User: The target is Uracil-DNA glycosylase-like domain-containing protein.

Target sequence: MKIQSFPSISDANAKILILGTMPGAQSLTLNEYYGNRRNHFWQLLFAIFNEPYTTDYQEKKSLLLKNHIALWDVLQDCVREGSLDSAILQEVPNDFTNFLKAHPNITHIFFNGQQAAKFFKKYVTVDNNYTLVTLPSTSPANAGISYEGKLKAWRQILR

Starting minibinder sequence: QKYFDLDKPELYERADGLFDFLGALNKKYKSGKLSLSEAESEARSAVEARFKNYPKDKKYFMGLADRTVALFSKPDFDFDKYIDKEWEKLKAQ

Predicted complex (target, then binder):
């Protein structure tokens, strides 16, 4: 089955870029980044910026924009064989050349997990100007690190 | 003693994908876009696709998928709380 990632949540004021690999099934169903409630992404961000957690997706997007965060995924589209989420085939990266030109204040790119970092390094060429940081995955599958451990690592997104 | 064919990191990654897919089925069922029998068929197909080469894992998750979909029609079913408990069971193996 062919799937497509979402448009970025960003504006020209973004200072950092956060990248996952591709949306999961619940995210695609909801048309929302990190729609799986068990993913810690949003909880971590609200905690880092000292805002009360909310399930309101417009408030989630507002949190990103007011803190100068661009959110996107490395892959633009791919084919998943059958319903197998872990089997990504025919992956096509997003156009980072044009994206980074449109967001000239980005200096740091953070990867949500090793898979995003690996796809980025494989398909994307960027200037030496960017600091690339891999953060522990917010996925519930990352059972080897506690919420507090993820929070400590993810505080690196603060500028 | 090893209960699964897959090692824990890959087991958890594939389980997360399945649980996320079951959550998407639950949402489609609640919105009227999917019948219970269609959800059962799709859930079983998702287990087959994710675990076809891992018979112990497939047996475990096929049972889990059947039980999960059977709960979709219950008025008070809370998928997220249910899956929290299923994750704890899996990690305790």

Every binding verdict comes from a predicted interface, so structures and outcomes alike are computed rather than measured.

In binder helix 2, Ala49 only grazes the target's Ser83 and Leu84. Does the A49F variant retain less affinity than the starting design?

Expert: No, it is predicted to hold more. Phe49 lies against the target's Glu81 and Gly82. The larger side chain may help by reaching more of this loop, though that does not show a ring is required. A49F becomes the current lead.

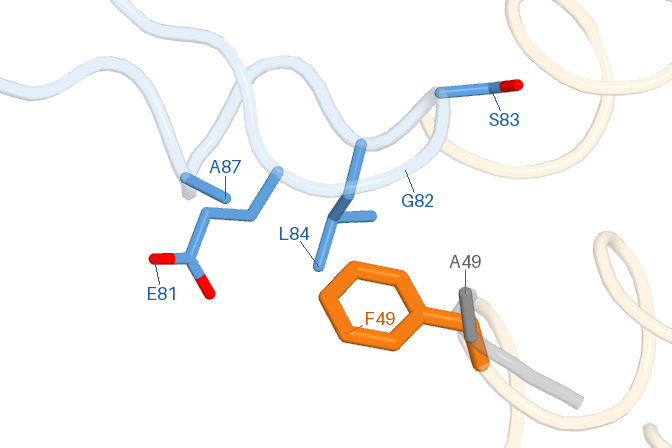
A49F is shown with the old side chain in gray, the new one in orange, and target residues Glu81, Gly82, Ser83, Leu84 and Ala87 in blue. Here and below, any dashes link polar atoms that lie close in one sampled model; some don't hold up in repeat predictions, and the text doesn't count them.

User: Asp16, in binder helix 1, hydrogen-bonds to the target's Ser139 and rests against Pro140 and Ala141. What is the verdict on D16F: tighter, looser or the same binding?

Expert: Looser, by prediction. Phe16 touches the target's Asn36, Pro140 and Ala141, but the bond to Ser139 is gone. That loss probably outweighs a new hydrogen bond between binder Asp20 and target Asn36. Asp16 stays.

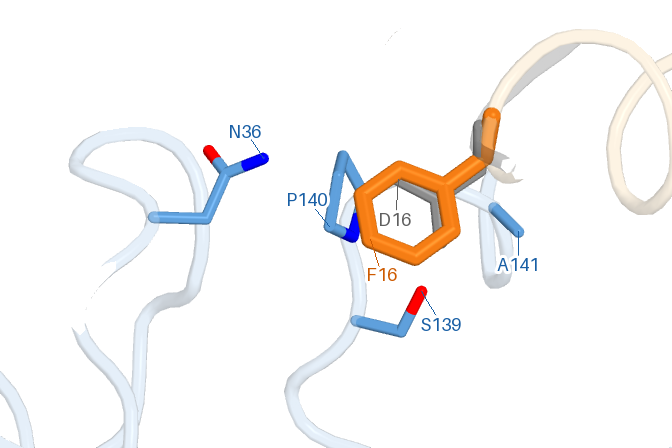
D16F is shown with target residues Asn36, Ser139, Pro140 and Ala141.

User: Lys91, in binder helix 4, just brushes the target's Ala143. For binding, is K91M an upgrade or a downgrade?

Expert: A large predicted downgrade. Met91 brushes Ala143 just as lightly, and binder Asp16 even gains a salt bridge to target Arg38. These contacts do not explain the drop. The current lead keeps Lys91.

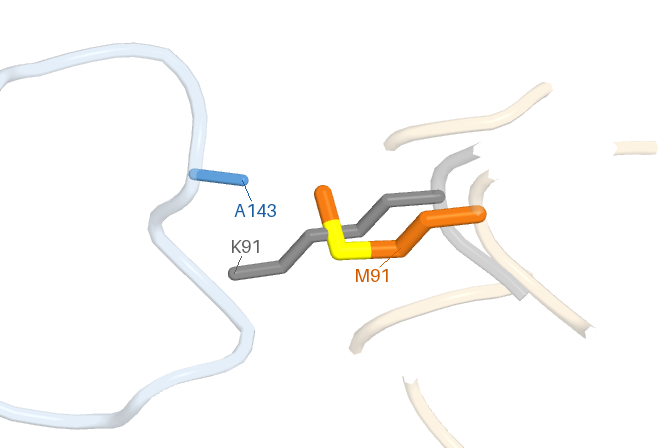
K91M is shown beside target residue Ala143.

User: Asp20, in binder helix 1, sits against the target's Ala25 and Gln26, hydrogen-bonding to both backbones and to the Gln26 side chain. Does D20Y weaken or strengthen binding?

Expert: It greatly weakens predicted binding. The variant cannot be placed reliably on the target, so its contacts are unknown. A short carboxylate suits the exposed backbone near the start of a helix, and tyrosine probably cannot reproduce those bonds. Asp20 stays.

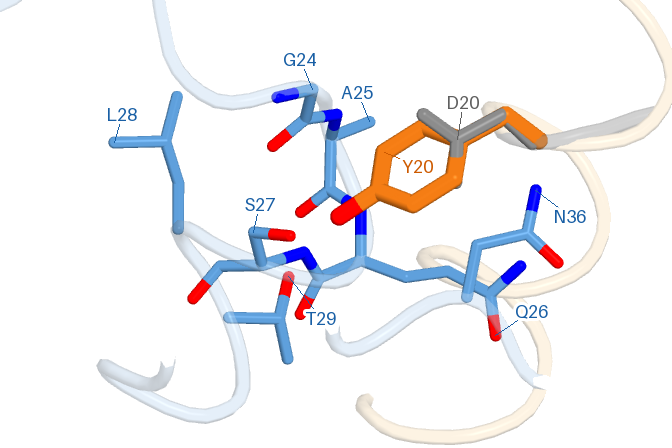
The D20Y variant is laid onto the earlier design's pose, with target residues Gly24 through Thr29 and Asn36 drawn.

User: Ala24, a turn further along binder helix 1, also nestles against the target's Ala25 and Gln26. Say what A24G does to the interaction.

Expert: It loosens the modelled interaction sharply. Gly24 makes only glancing contact with the target's Gln26 and Thr29. Alanine's methyl group likely fills a snug space, and glycine may also make the binder helix less stable. Ala24 is retained.

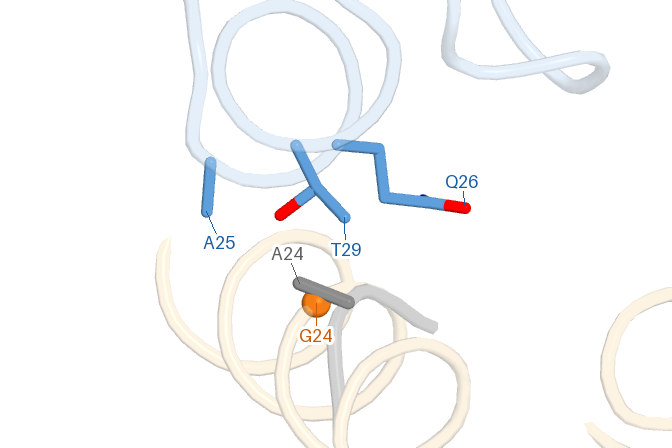
A24G is shown with target residues Ala25, Gln26 and Thr29.

User: In the current lead, Arg50 of helix 2 leans on the target's Ser83 and Leu84. What consequence does R50G have for binding?

Expert: Predicted binding becomes stronger. Gly50 scarcely reaches the target's Leu84, so added contact is not the explanation. Removing a long, flexible side chain may ease crowding beside this loop. The current lead is now A49F+R50G.

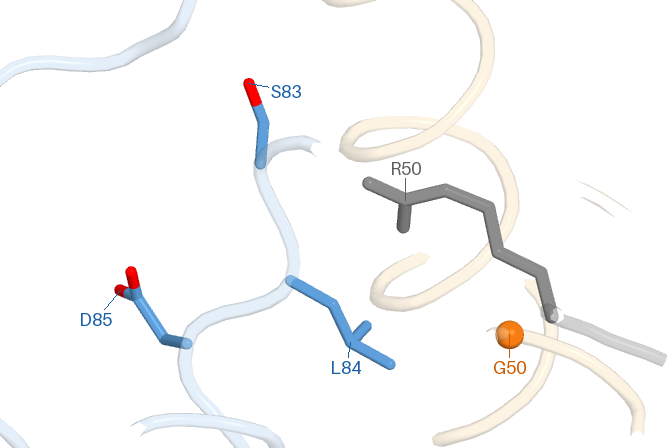
R50G is shown with target residues Ser83, Leu84 and Asp85.

User: Ser31, in binder helix 1, has no consistent contact with the target. Does the S31K variant retain less affinity than the current lead?

Expert: No, it is expected to retain about the same. Lys31 only skims the target's Thr29, which suggests that this position is too peripheral to contribute much. The mutation is not carried forward.

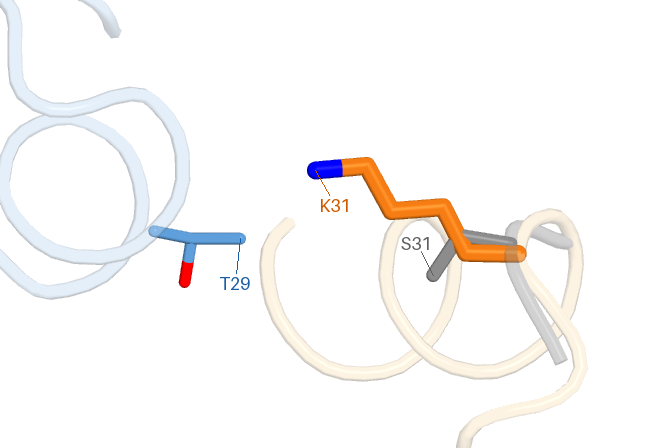
S31K is shown beside target residue Thr29.

User: Return to binder Asp20 and its hydrogen bonds with the target's Ala25 and Gln26. Give a verdict on D20E: tighter, looser or the same?

Expert: Much looser in the prediction, and again no trustworthy bound arrangement emerges. Glutamate keeps the charge while adding a methylene group. Taken with D20Y, this suggests that the site depends on aspartate's exact reach, and that negative charge alone is insufficient. Asp20 stays.

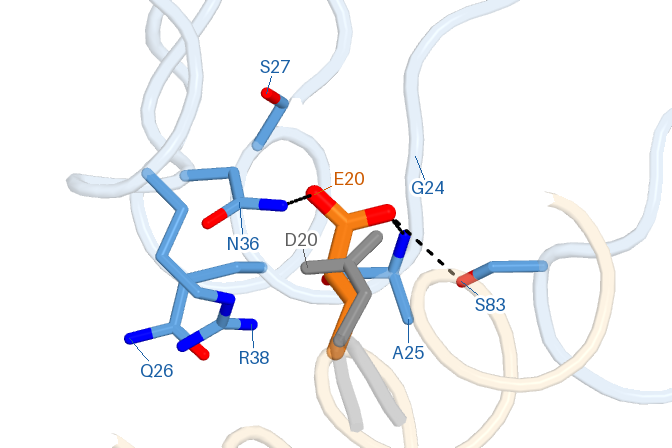
D20E is shown with target residues Gly24 through Ser27, Asn36, Arg38 and Ser83.

User: Asp80, in binder helix 4, lies against the target's Arg37 and forms a salt bridge with it. Is D80E an upgrade or a downgrade for binding?

Expert: Neither; it is a sideways move in the prediction. Glu80 still touches Arg37, but forms a salt bridge and a backbone hydrogen bond with target Arg38. Binder Trp87 loses contact with Arg38, and binder Lys91 no longer sits near that like charge. The gains and losses plausibly cancel, and Asp80 is kept.

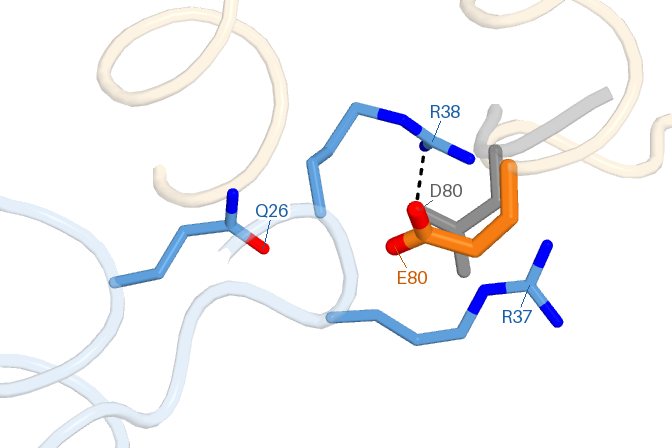
D80E is shown with target residues Gln26, Arg37 and Arg38.

User: Lys27, in binder helix 1, hydrogen-bonds to the target's Gln26 and lies along Thr29 and Leu30. Does K27L weaken or strengthen binding?

Expert: It strengthens predicted binding. Leu27 gives up the hydrogen bond and fits against Gln26, Thr29 and Leu30, a partly nonpolar surface that probably suits leucine better than a charged side chain.

Helix 4 contacts also shift and may contribute. Binder Asp80 and Asp84 settle against target Arg38, and Asp84 loses its salt bridge to target Arg37. Binder Trp87 stops touching Arg38, and binder Lys91 is no longer close to it. The current lead becomes A49F+R50G+K27L.

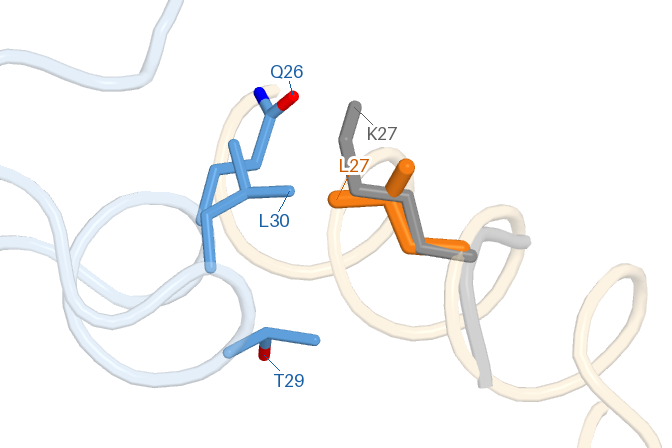
K27L is shown with target residues Gln26, Thr29 and Leu30.

User: Binder Ala24 still sits against the target's Ala25 and Gln26. Say what A24N does to the interaction.

Expert: It loosens the predicted interaction greatly. Asn24 keeps both contacts and adds a hydrogen bond to target Thr29, but binder Lys28 loses its contact with that threonine. With glycine also faring badly, the space seems sized for alanine, and an extra hydrogen bond apparently cannot pay for a larger polar group. Ala24 stays.

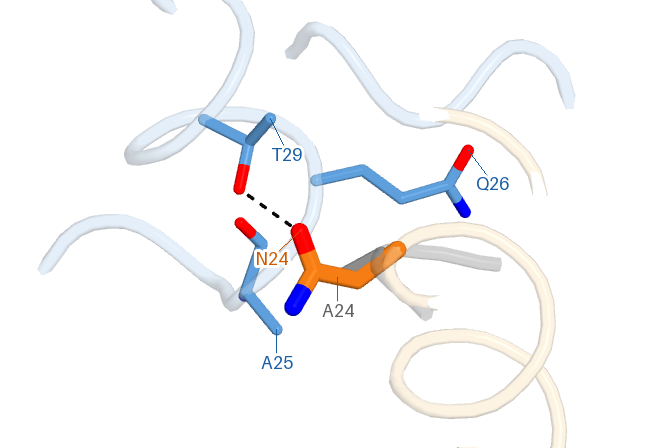
A24N is shown with target residues Ala25, Gln26 and Thr29.

User: Gly17, in binder helix 1, has only faint contact with the target's Ser83 and Leu84. What consequence does G17I have for binding?

Expert: Essentially none; computed binding is about unchanged. Ile17 meets the target's Leu84 and Ser86, so there appears to be room for a side chain but little reward for filling it. The current lead keeps Gly17.

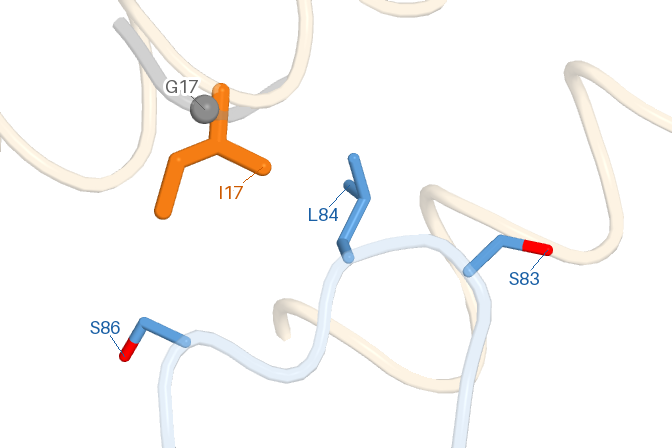
G17I is shown with target residues Ser83, Leu84 and Ser86.

User: Arg14, in binder helix 1, rests on the target's Leu84. Does the R14Y variant retain less affinity than the current lead?

Expert: Yes, it is predicted to retain less. Tyr14 still rests on Leu84, and binder Glu13 gains contact with target Ala141, but binder Asp80 and Asp84 no longer lie against target Arg38. The ring may shift the binder at the expense of helix 4. Arg14 is retained.

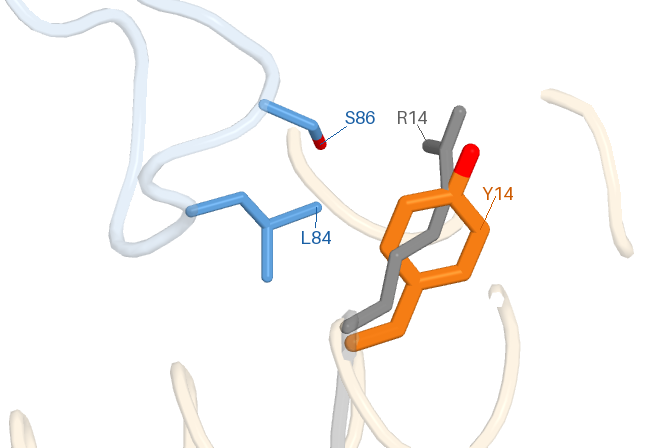
R14Y is shown with target residues Leu84 and Ser86.

User: Phe49, in binder helix 2, now covers the target's Glu81, Gly82 and Ala87. Give a verdict on F49S: tighter, looser or the same?

Expert: About the same, by prediction, although Ser49 only grazes Glu81 and Gly82. The ring therefore seems dispensable in this background, and its contacts alone may not explain the earlier gain over alanine. The current lead keeps Phe49.

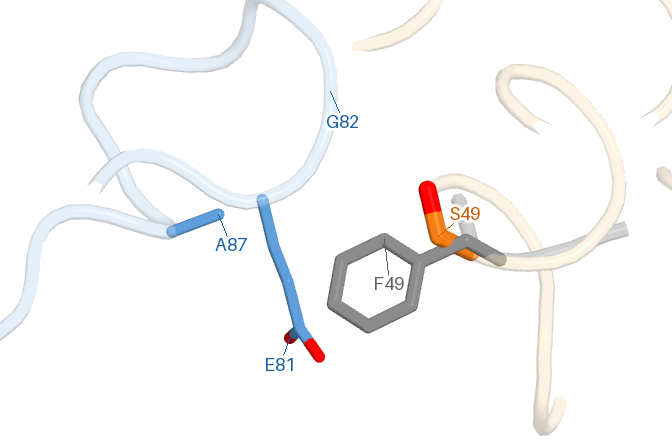
F49S is shown with target residues Glu81, Gly82 and Ala87.

User: F49H puts a smaller, more polar ring in place of that same phenylalanine. For binding, is it an upgrade or a downgrade?

Expert: Neither; the prediction is a sideways move. His49 stays against the target's Glu81 and Gly82 but loses Ala87. Phenylalanine, histidine and serine all fare similarly here, which points to a tolerant position. The mutation is not adopted.

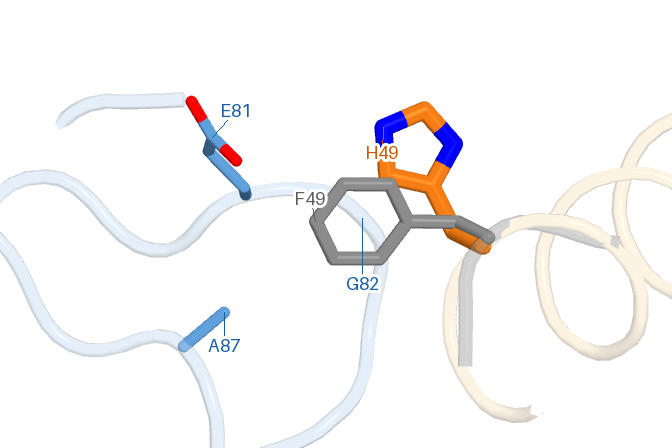
F49H is shown with target residues Glu81, Gly82 and Ala87.

User: Back at binder Gly17, with its light touch on the target's Ser83 and Leu84, does G17K weaken or strengthen binding?

Expert: Neither; predicted binding is steady. Lys17 lies along the target's Leu84 and Asp85, and binder Phe51 also reaches Leu84. No salt bridge to Asp85 appears. As with isoleucine, extra contact with this loop seems to add little, so Gly17 stays.

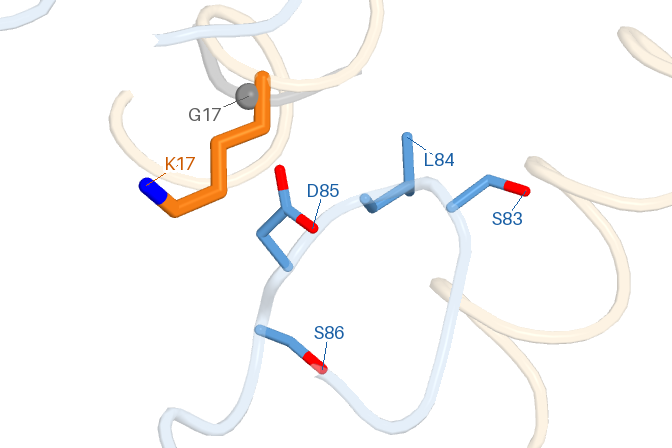
G17K is shown with target residues Ser83, Leu84, Asp85 and Ser86.

User: Ala46, in binder helix 2, only just reaches the target's Ser83. Say what A46G does to the interaction.

Expert: Nothing notable; the modelled interaction holds. Gly46 has no lasting target contact, suggesting that the methyl group contributes little at the interface. The current lead keeps Ala46.

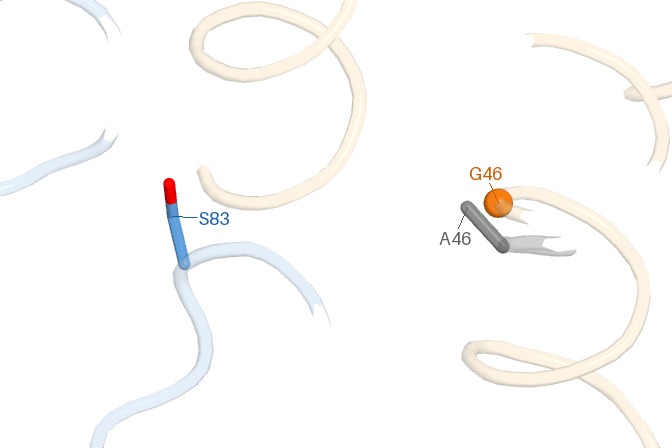
A46G is shown beside target residue Ser83.

User: Which design comes out best overall?

Expert: A49F+R50G+K27L, which is predicted to bind far better than the starting design and has a confidently modelled interface.

Its sequence is: QKYFDLDKPELYERADGLFDFLGALNLKYKSGKLSLSEAESEARSAVEFGFKNYPKDKKYFMGLADRTVALFSKPDFDFDKYIDKEWEKLKAQ

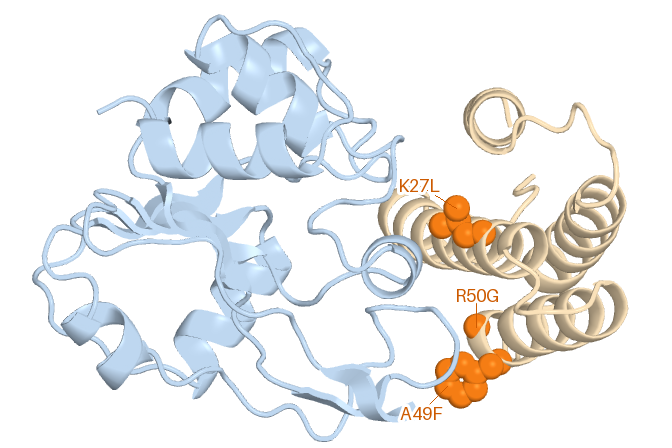
The whole final complex is shown with the target in pale blue, the binder in pale orange, and the side chains that differ from the start as orange spheres.

User: What does this target want from a binder?

Expert: The predictions favor a close fit between binder helix 1 and the target helix spanning Ala25 to Leu30. That means aspartate at binder position 20 for backbone hydrogen bonds, alanine at 24 for a tight space, and nonpolar leucine at 27. On the same binder helix, Asp16, bonded to target Ser139, and Arg14, against target Leu84, each fare better than the aromatic replacement tried.

Binder helix 4 supplies another patch, where acidic Asp80 and Asp84 pair with target Arg38, and glutamate serves about as well at 80. Binder Trp87 covers target Pro140 and Ala141, and binder Tyr12 meets target Ala141 and Ala143, though no variant tests positions 12, 84 or 87. Lysine is strongly favored over methionine at binder position 91, for unclear reasons.

Along the target loop from Glu81 to Ala87, the predictions prefer glycine to arginine at binder position 50. Phenylalanine beats alanine at 49 in the starting design, but serine and histidine match it in the best one, and positions 17 and 46 tolerate the changes tried. The main things to avoid are lengthening binder Asp20, shrinking or enlarging Ala24, and trading the hydrogen bonds of Asp16 or Asp20 for aromatic bulk.